Target, a BAG domain-containing protein from Perkinsus (possibly one domain of it): MSALSQETCGALEELDRQLADIEAEVRQVEGELDSGCLTPERAQHVLAQVEARLDKLQFRGIDEIETGNLHSGKETAKYARKELVRRAEQLSQKIESIFRHLHAAA

Starting binder, a nanobody (VHH): EVQLVESGGGLVQPGGSLRLSCAASDYDISISSMGWYRQAPGKGREFVAAITRRGTTNYADSVKGRFTISRDNSKNTVYLQMNSLRAEDTAVYYCAALGSRSSSGFYWGQGTQVTVSS

A model of the two together, with the target as the first chain:
């Protein structure tokens, strides 16, 4: 694999890891809300920080991945980037849903 | 059709200020993170600033402390206040909205020119 392809694959793997960490944190907040171990006020604070991390990943991470110049692995990298975009958008919608639930319960 | 229209660009002297606006139509910015990018001649598009739905901001190091992104959801508009402008800030500035229908995840405006020159 060329040095450029290895850099792109490494960047995609790191973004995948960061996104998975954010996904896991949202699941943990949901569980702590369901069990009563986290107050709605503290959940809102934590989720705002999580949302900011996701935003940074979307605007500065995923968008900056350049796939057009790869000779090998180009189609795989394009699909991996698209999957990261889809997962990030789905997670953003889930965070918004949790915020709406917390506001309605107030 | 989603449209983002930037305005407020122009010619300004070094040290001066400009305020850019980005008005959205057929798209509700309250559901979206919004951002600004810029592109100088012969260079790639560069991140400038972003703001989450909740108002949390993020800036490129080169503009931090000089530029302020803000949003007014009631006017469906995002702003970029640019103070202490420098020649290297000369670029076309683009508004971006994070949207699920784009293959890159963004909707883009057409851009507004900012020129910093004495």
């Amino acid at each position: 694999m060329s040095a450029l392809s290895q850099e792109t694959c490494g960047a995609l793997e790191e973004l995948d890891r960061q996104l998975a960490d954010i996904e896991a944190e949202v699941r943990q907040v949901e569980g702590e809300l369901d069990s009563g171990c986290l107050t709605p006020e503290r959940a809102q604070h934590v989720l705002a920080q999580v949302e900011a991390r996701l935003d940074k990943l979307q605007f500065r991470g995923i968008d900056e991945i350049e796939t057009g110049n790869l000779h090998s692995g180009k189609e795989t990298a394009k699909y991996a980037r698209k999957e990261l975009v889809r997962r990030a958008e789905q997670l953003s919608q889930k965070i918004e849903s949790i915020f709406r639930h917390l506001h309605a319960a107030a | 059709e989603v449209q983002l229209v930037e305005s407020g660009g122009g010619l300004v002297q070094p040290g001066g200020s400009l305020r850019l606006s980005c008005a959205a139509s057929d798209y509700d910015i309250s559901i979206s993170s919004m951002g600004w990018y810029r592109q100088a001649p012969g260079k790639g598009r560069e991140f400038v600033a972003a703001i989450t739905r909740r108002g949390t901001t993020n800036y490129a190091d080169s503009v931090k402390g000089r530029f302020t992104i803000s949003r007014d959801n009631s006017k469906n508009t995002v702003y970029l206040q640019m103070n202490s402008l420098r020649a290297e800030d000369t670029a076309v500035y683009y508004c971006a909205a994070l949207g699920s229908r784009s293959s890159s995840g963004f909707y883009w405006g057409q851009g507004t020119q900012v020129t910093v020159s004495s």

The site lies on the target's helices. It includes the aromatic F59 and F99, the acidic E51, D55, D63, E89 and E96, and the basic K56, R60, R81 and K82. Every structure and outcome here comes from prediction, and none from measurement. Numbering runs sequentially along each chain, without an antibody scheme.

At the start, the binder's S33, Y37, F47, A50, L98 and F106 surround the target's F59, while its R53 and R54 form salt bridges with the target's E51 and E96. Each mutant is made from the best design so far, the current lead, and compared with it.

## Mutant 1

What happens with S to T at position 33 in CDR1, T to D at position 52 in CDR2 and S to I at position 100 in CDR3?

Result: The combination is predicted to be harmful, and no reliable pose emerges. In the current lead, S33 hydrogen bonds to the target's D55 and T52 rests against it, while S100 only grazes the target's E89. An aspartate beside D55 may be repelled, though any of the substitutions could be responsible.

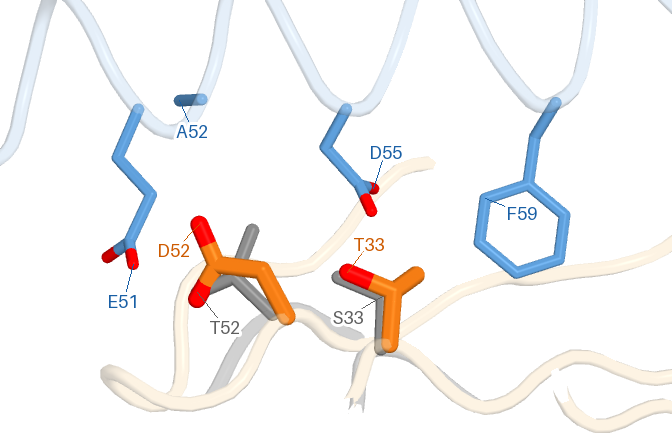
T to D at 52 and S to T at 33, overlaid on the lead's pose near target D55 and F59, with old side chains gray, new ones orange and target residues blue. Throughout, dashed lines are the polar contacts of just the one model drawn; a bond that most other predictions lack is treated as absent in the text.

## Mutant 2

How does the binder fare with S to N at position 33 and T to N at position 52?

Result: The calculation disfavors the pair and cannot place the binder with confidence. Asparagine is uncharged, so repulsion from the target's D55 cannot explain this. The binder's S33 also lies against the target's F59, where a larger side chain may not fit.

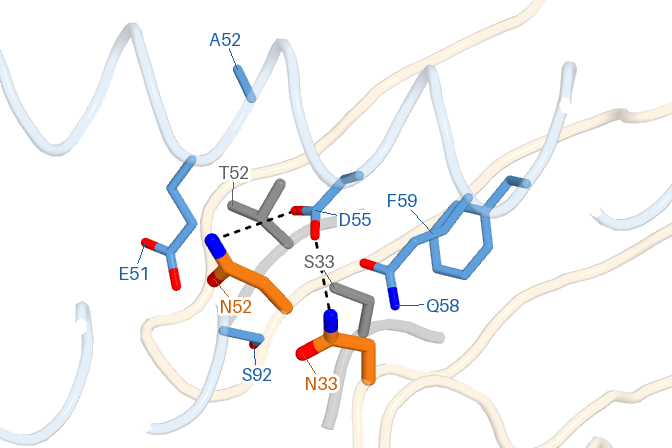
S to N at 33 and T to N at 52, with target D55, Q58 and F59.

## Mutant 3

What does T to N at position 52 do alone?

Result: It is strongly favored by the calculation and becomes the current lead. Where threonine only rested against the target's D55, asparagine also hydrogen bonds to it, as suits an amide facing a carboxylate. The binder's Y37 gains contact with the target's D63, although hydrogen bonds from binder S33 to target D55 and from binder R53 to the target's S92 backbone are lost. The comparison also pins the previous mutant's setback on N33.

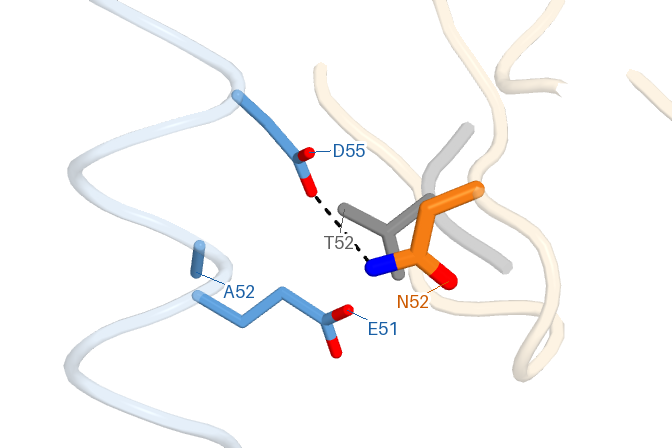
T to N at 52, with target E51, A52 and D55.

## Mutant 4

What follows from N to L at position 58 in CDR2 and S to D at position 104 in CDR3?

Result: The pair is predicted to be helpful, and both substitutions are carried forward. The binder's N58 touched the target's K56 and hydrogen bonded to its R60. Leucine gives up that bond but lies against both, plausibly along their long carbon stems. Position 104 goes from brushing the target's R81 and V85 to placing a like charge near its D63. That makes leucine the likelier source of the gain, though neither substitution is tested alone.

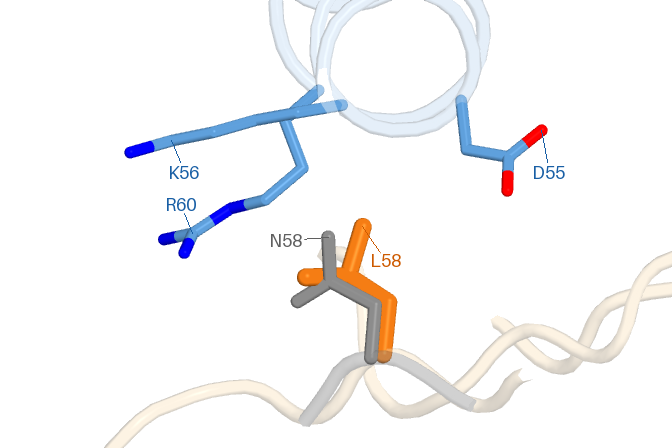
N to L at 58, with target D55, K56 and R60.

## Mutant 5

How do I to V at position 29 in CDR1 and G to P at position 105 in CDR3 play out?

Result: They are predicted to be very harmful, leaving no dependable pose. The binder's I29 has no lasting contact with the target, and G105 just skims the target's V85, so contacts explain little. Proline may forbid a backbone shape that glycine allows, or valine may support CDR1 less well.

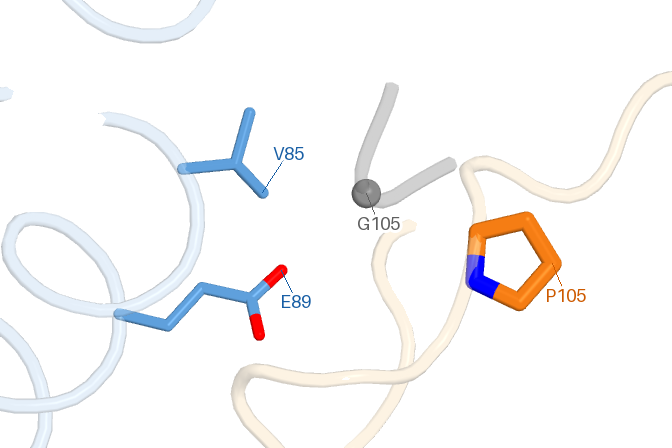
G to P at 105, overlaid on the lead's pose near target V85 and E89.

## Mutant 6

What about S to I at position 33, with S to F at position 103 and D to K at position 104 in CDR3?

Result: The calculation strongly disfavors this set and settles on no pose. Lysine would remove the like charge near the target's D63, but any benefit is hidden. Isoleucine may crowd the target's F59, and phenylalanine adds bulk where serine only grazed the target's R81, K82 and V85.

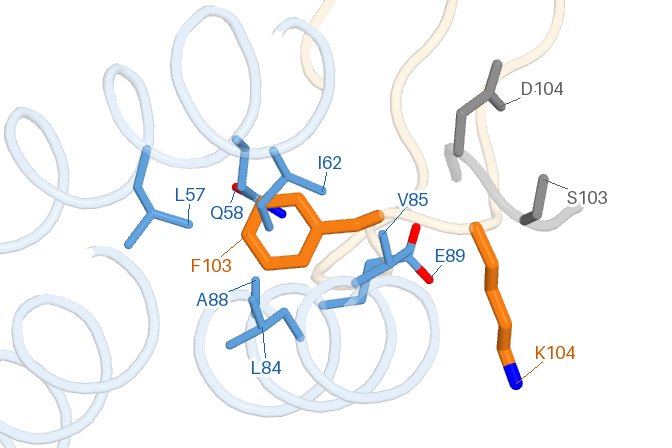
S to F at 103 and D to K at 104, overlaid on the lead's pose near target Q58, I62 and V85.

## Mutant 7

What is the effect of L to F at position 58?

Result: It is predicted to be harmless but no real gain, so leucine stays. The ring keeps contact with the target's K56 and trades R60 for A52 and D55. The binder's S33 regains its hydrogen bond to target D55, and its R53 picks up a salt bridge to target E51. This position seems to accept more than one hydrophobic shape.

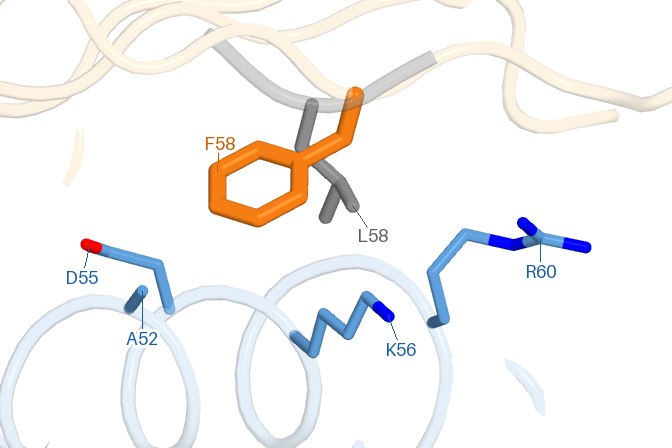
L to F at 58, with target A52, D55, K56 and R60.

## Mutant 8

How does G to N at position 35 in CDR1 turn out?

Result: This single substitution is predicted to be very harmful, with no trustworthy pose. The binder's G35 makes only glancing contact with the target's F59. Having no side chain may be its contribution, leaving space for the ring that asparagine would fill.

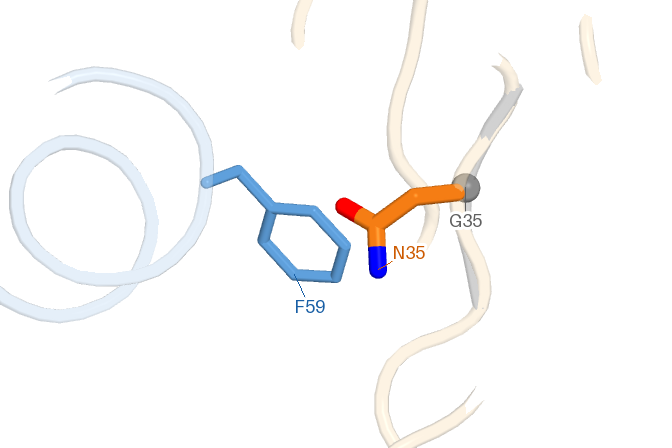
G to N at 35, overlaid on the lead's pose beside target F59.

## Mutant 9

What comes of G to Y at position 35, L to Y at position 58 and D to R at position 104?

Result: The trio is strongly disfavored by the calculation, and its placement is uncertain. Tyrosine at 35 is the main suspect, since even asparagine is rejected beside the target's F59. That leaves little to learn about tyrosine facing the target's K56 and R60, or arginine near its D63.

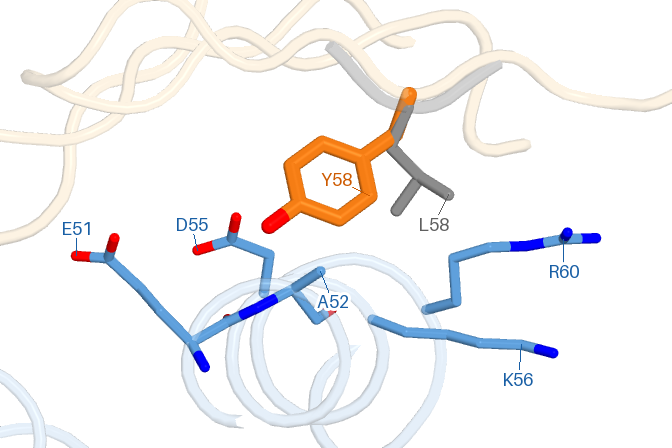
L to Y at 58, overlaid on the lead's pose near target D55, K56 and R60.

## Mutant 10

What happens with T to P at position 57 in CDR2, plus R to P at position 101 and S to P at position 103 in CDR3?

Result: The calculation favors these prolines, and all three enter the current lead. Positions 57 and 101 have no stable target contact before or after, and 103 still only brushes the target's R81, K82 and V85. Elsewhere, the binder's R53 gains a salt bridge to the target's E51. Proline restricts the backbone and may steady the loops, but no single substitution can be credited.

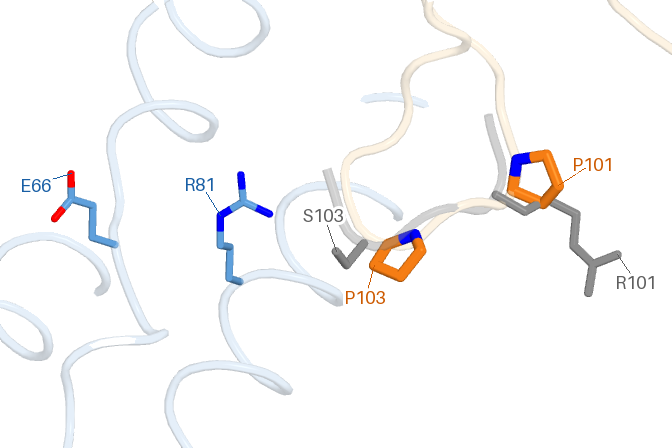
S to P at 103 and R to P at 101, with target E66 and R81.

## Mutant 11

How does the binder respond to R to E at position 54 in CDR2, with D to S at position 104 and F to Q at position 106 in CDR3?

Result: The prediction is that they are very harmful, and no convincing pose remains. The binder's R54 forms salt bridges with the target's E51 and E96 and lies against its F99, so glutamate probably turns attraction into repulsion. Glutamine at 106 also removes a ring from beside the target's F59. D104 now only grazes the target's R81 and V85, so it has little contact to lose.

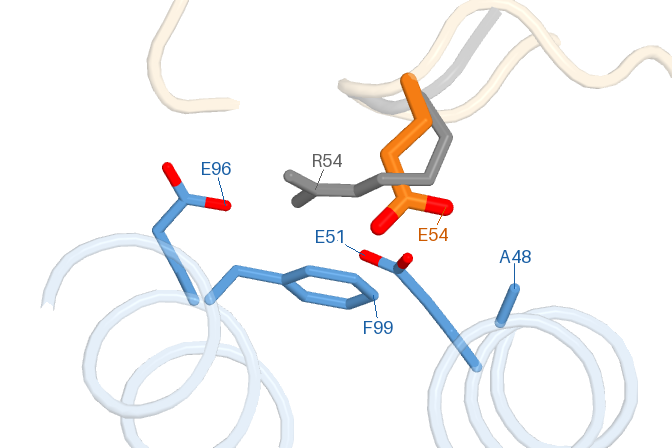
R to E at 54, overlaid on the lead's pose near target E51, E96 and F99.

## Mutant 12

What do N to T at position 52 and P to D at position 103 bring?

Result: They are strongly disfavored by the calculation. Threonine touches the target's E51, A52 and D55 but lacks asparagine's hydrogen bond to D55. The binder's D103 gains a salt bridge with the target's K82, and its S33 bonds to target D55 again, yet these do not compensate. The result fits the earlier preference for N52, though losing the proline may also matter.

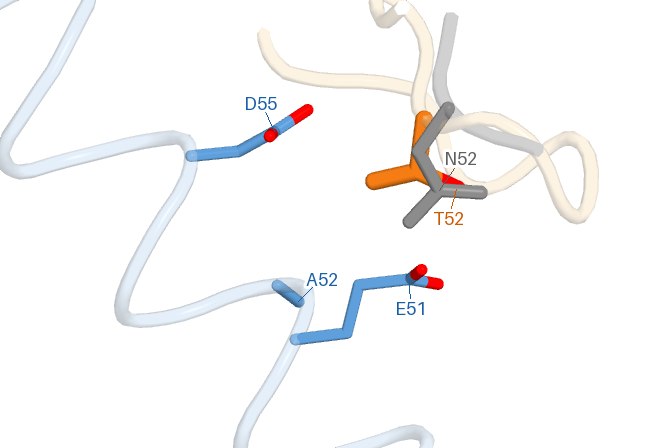
N to T at 52, with target E51, A52 and D55.

## Mutant 13

And N to T at position 52 with L to N at position 58 and P to R at position 103?

Result: This mutant is predicted to be very harmful. The hydrogen bond to the target's D55 again passes from binder position 52 to S33, and N58 keeps contact with target K56 but not R60. R103 makes a backbone hydrogen bond with the target's R81 while bringing positive charge near its K78. The salt bridge from binder R45 to target D63 also goes, so several losses may add up.

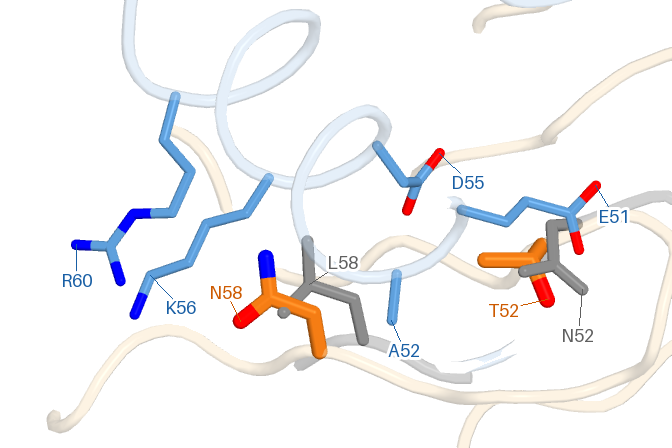
L to N at 58 and N to T at 52, with target D55, K56 and R60.

## Mutant 14

Where do G to F at position 35 and R to H at position 53 in CDR2 leave the design?

Result: The calculation strongly disfavors them and offers no firm pose. The binder's R53 pairs with the target's E51 and E96 and hydrogen bonds to its S92. Histidine, shorter and mostly neutral, is unlikely to do the same. Phenylalanine at 35 could also explain the outcome by crowding the target's F59.

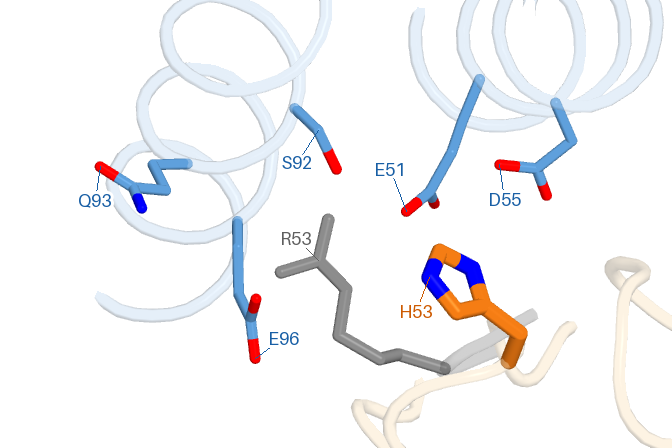
R to H at 53, with target E51, S92 and E96.

## Mutant 15

What is the outcome of S to V at position 33 and R to H at position 54?

Result: Together they are predicted to be very harmful, and the binder's position is unresolved. Histidine probably cannot keep R54's salt bridges to the target's E51 and E96. Valine adds a branched side chain against the target's F59, so either substitution may be at fault.

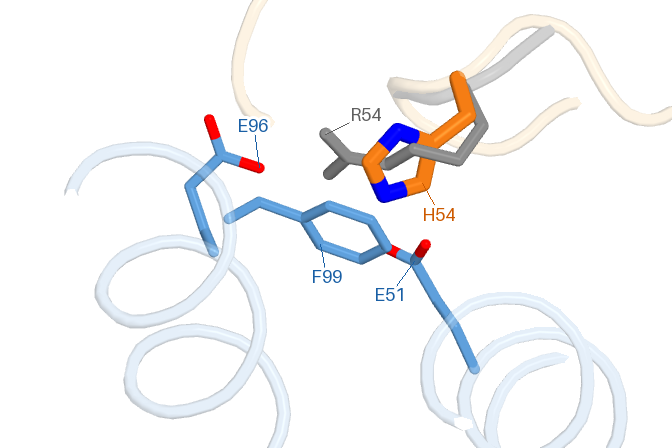
R to H at 54, overlaid on the lead's pose near target E51, E96 and F99.

## Mutant 16

How do N to F at position 52 and R to V at position 54 compare with the current lead?

Result: They are strongly disfavored by the calculation, with no credible pose. Phenylalanine cannot hydrogen bond to the target's D55, and valine cannot pair with its E51 or E96. Hydrophobic side chains appear to be a poor match for this acidic patch.

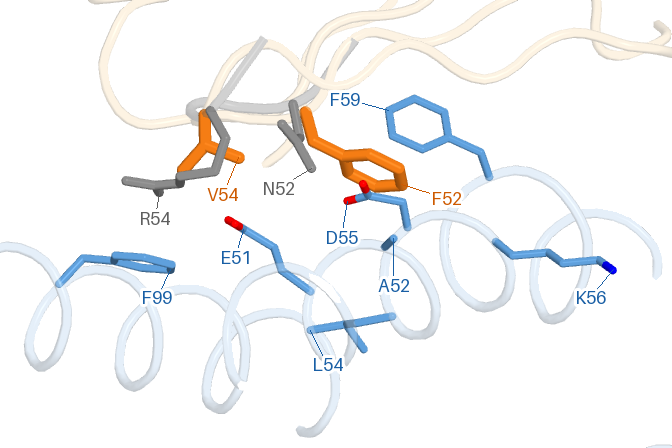
N to F at 52 and R to V at 54, overlaid on the lead's pose near target E51, D55 and F99.

## Mutant 17

What results from L to I at position 58 and P to R at position 103?

Result: The pair is predicted to be very harmful and yields no reliable pose. Isoleucine branches closer to the backbone and may fit the target's K56 and R60 less well. Arginine replaces a rigid residue with a positive one near the target's R81 and K82. Mutant 13 keeps a pose with R103, however, so that substitution is not a clear explanation.

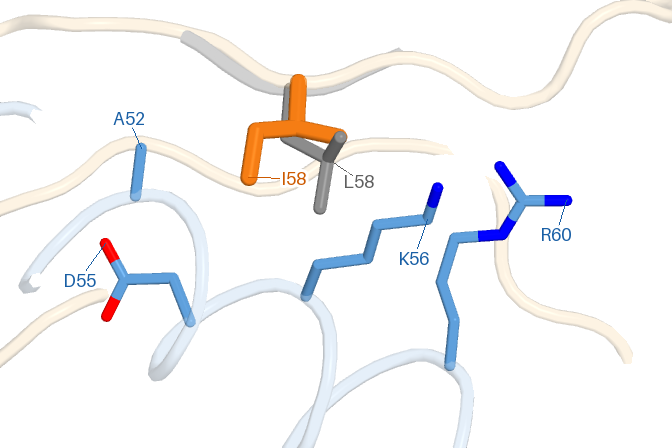
L to I at 58, overlaid on the lead's pose near target K56 and R60.

## Mutant 18

What happens with S to I at position 33, N to Y at position 52 and L to H at position 98 in CDR3?

Result: The calculation strongly disfavors the set and docks the binder differently. In the current lead, these positions meet the target's D55, Q58 and F59. Now I33 touches the target's C9 and E13, Y52 its L12, E13 and D16, and H98 its Q6 and C9. The move probably reflects a spoiled fit at the original site.

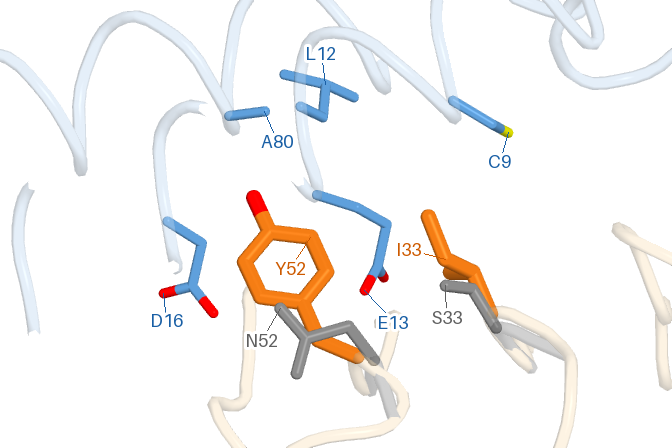
N to Y at 52 and S to I at 33, with the old binder overlaid on the new pose near target C9, L12, E13 and D16.

## Mutant 19

How does the design fare with L to E at position 98 and D to S at position 104?

Result: These substitutions are predicted to be very harmful, and no confident placement is found. The binder's L98 lies against the target's Q58 and F59, where a partly buried carboxylate would be costly. It is the likelier cause, since D104 only skims the target's R81 and V85.

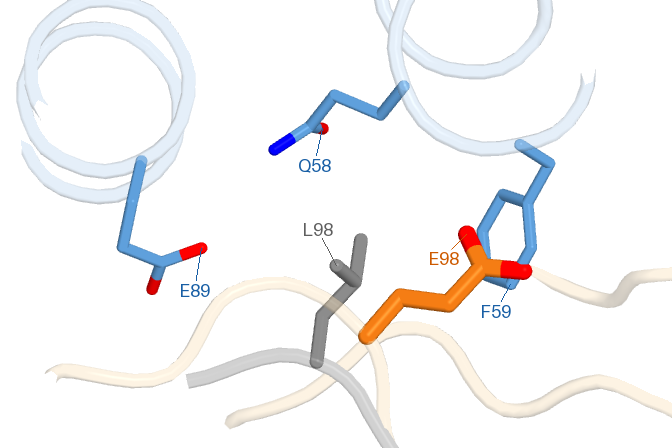
L to E at 98, overlaid on the lead's pose near target Q58, F59 and E89.

## What the predictions favor

The best design overall is mutant 10: EVQLVESGGGLVQPGGSLRLSCAASDYDISISSMGWYRQAPGKGREFVAAINRRGTPLYADSVKGRFTISRDNSKNTVYLQMNSLRAEDTAVYYCAALGSPSPDGFYWGQGTQVTVSS

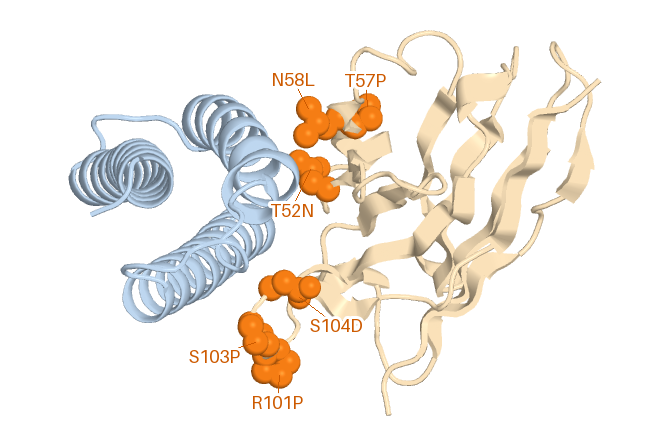
The whole final complex, with the target pale blue, the binder pale orange and the side chains that differ from the start as orange spheres.

This design carries N52, P57, L58, P101, P103 and D104. It is strongly favored over the start, and its interface is predicted with confidence.

The predictions favor a hydrophobic cradle for the target's F59, built from the binder's Y37, F47, A50, L98 and F106, with S33 and G35 kept small. Y37 also hydrogen bonds to the F59 backbone, and binder R45 pairs with the target's nearby D63.

The target's acidic patch suits an amide at binder position 52, bonding to D55, and arginines at 53 and 54, reaching E51 and E96. At binder position 58, leucine or phenylalanine can lie against the target's K56. Prolines at 57, 101 and 103 are favored as a group, despite little direct contact.

The clearest things to avoid are asparagine at binder positions 33 and 35, and probably other larger residues there. On the less certain evidence of combined substitutions, the predictions also argue against replacing either CDR2 arginine, putting acid or a bulky ring at 52, making 98 or 106 polar, or placing proline at 105.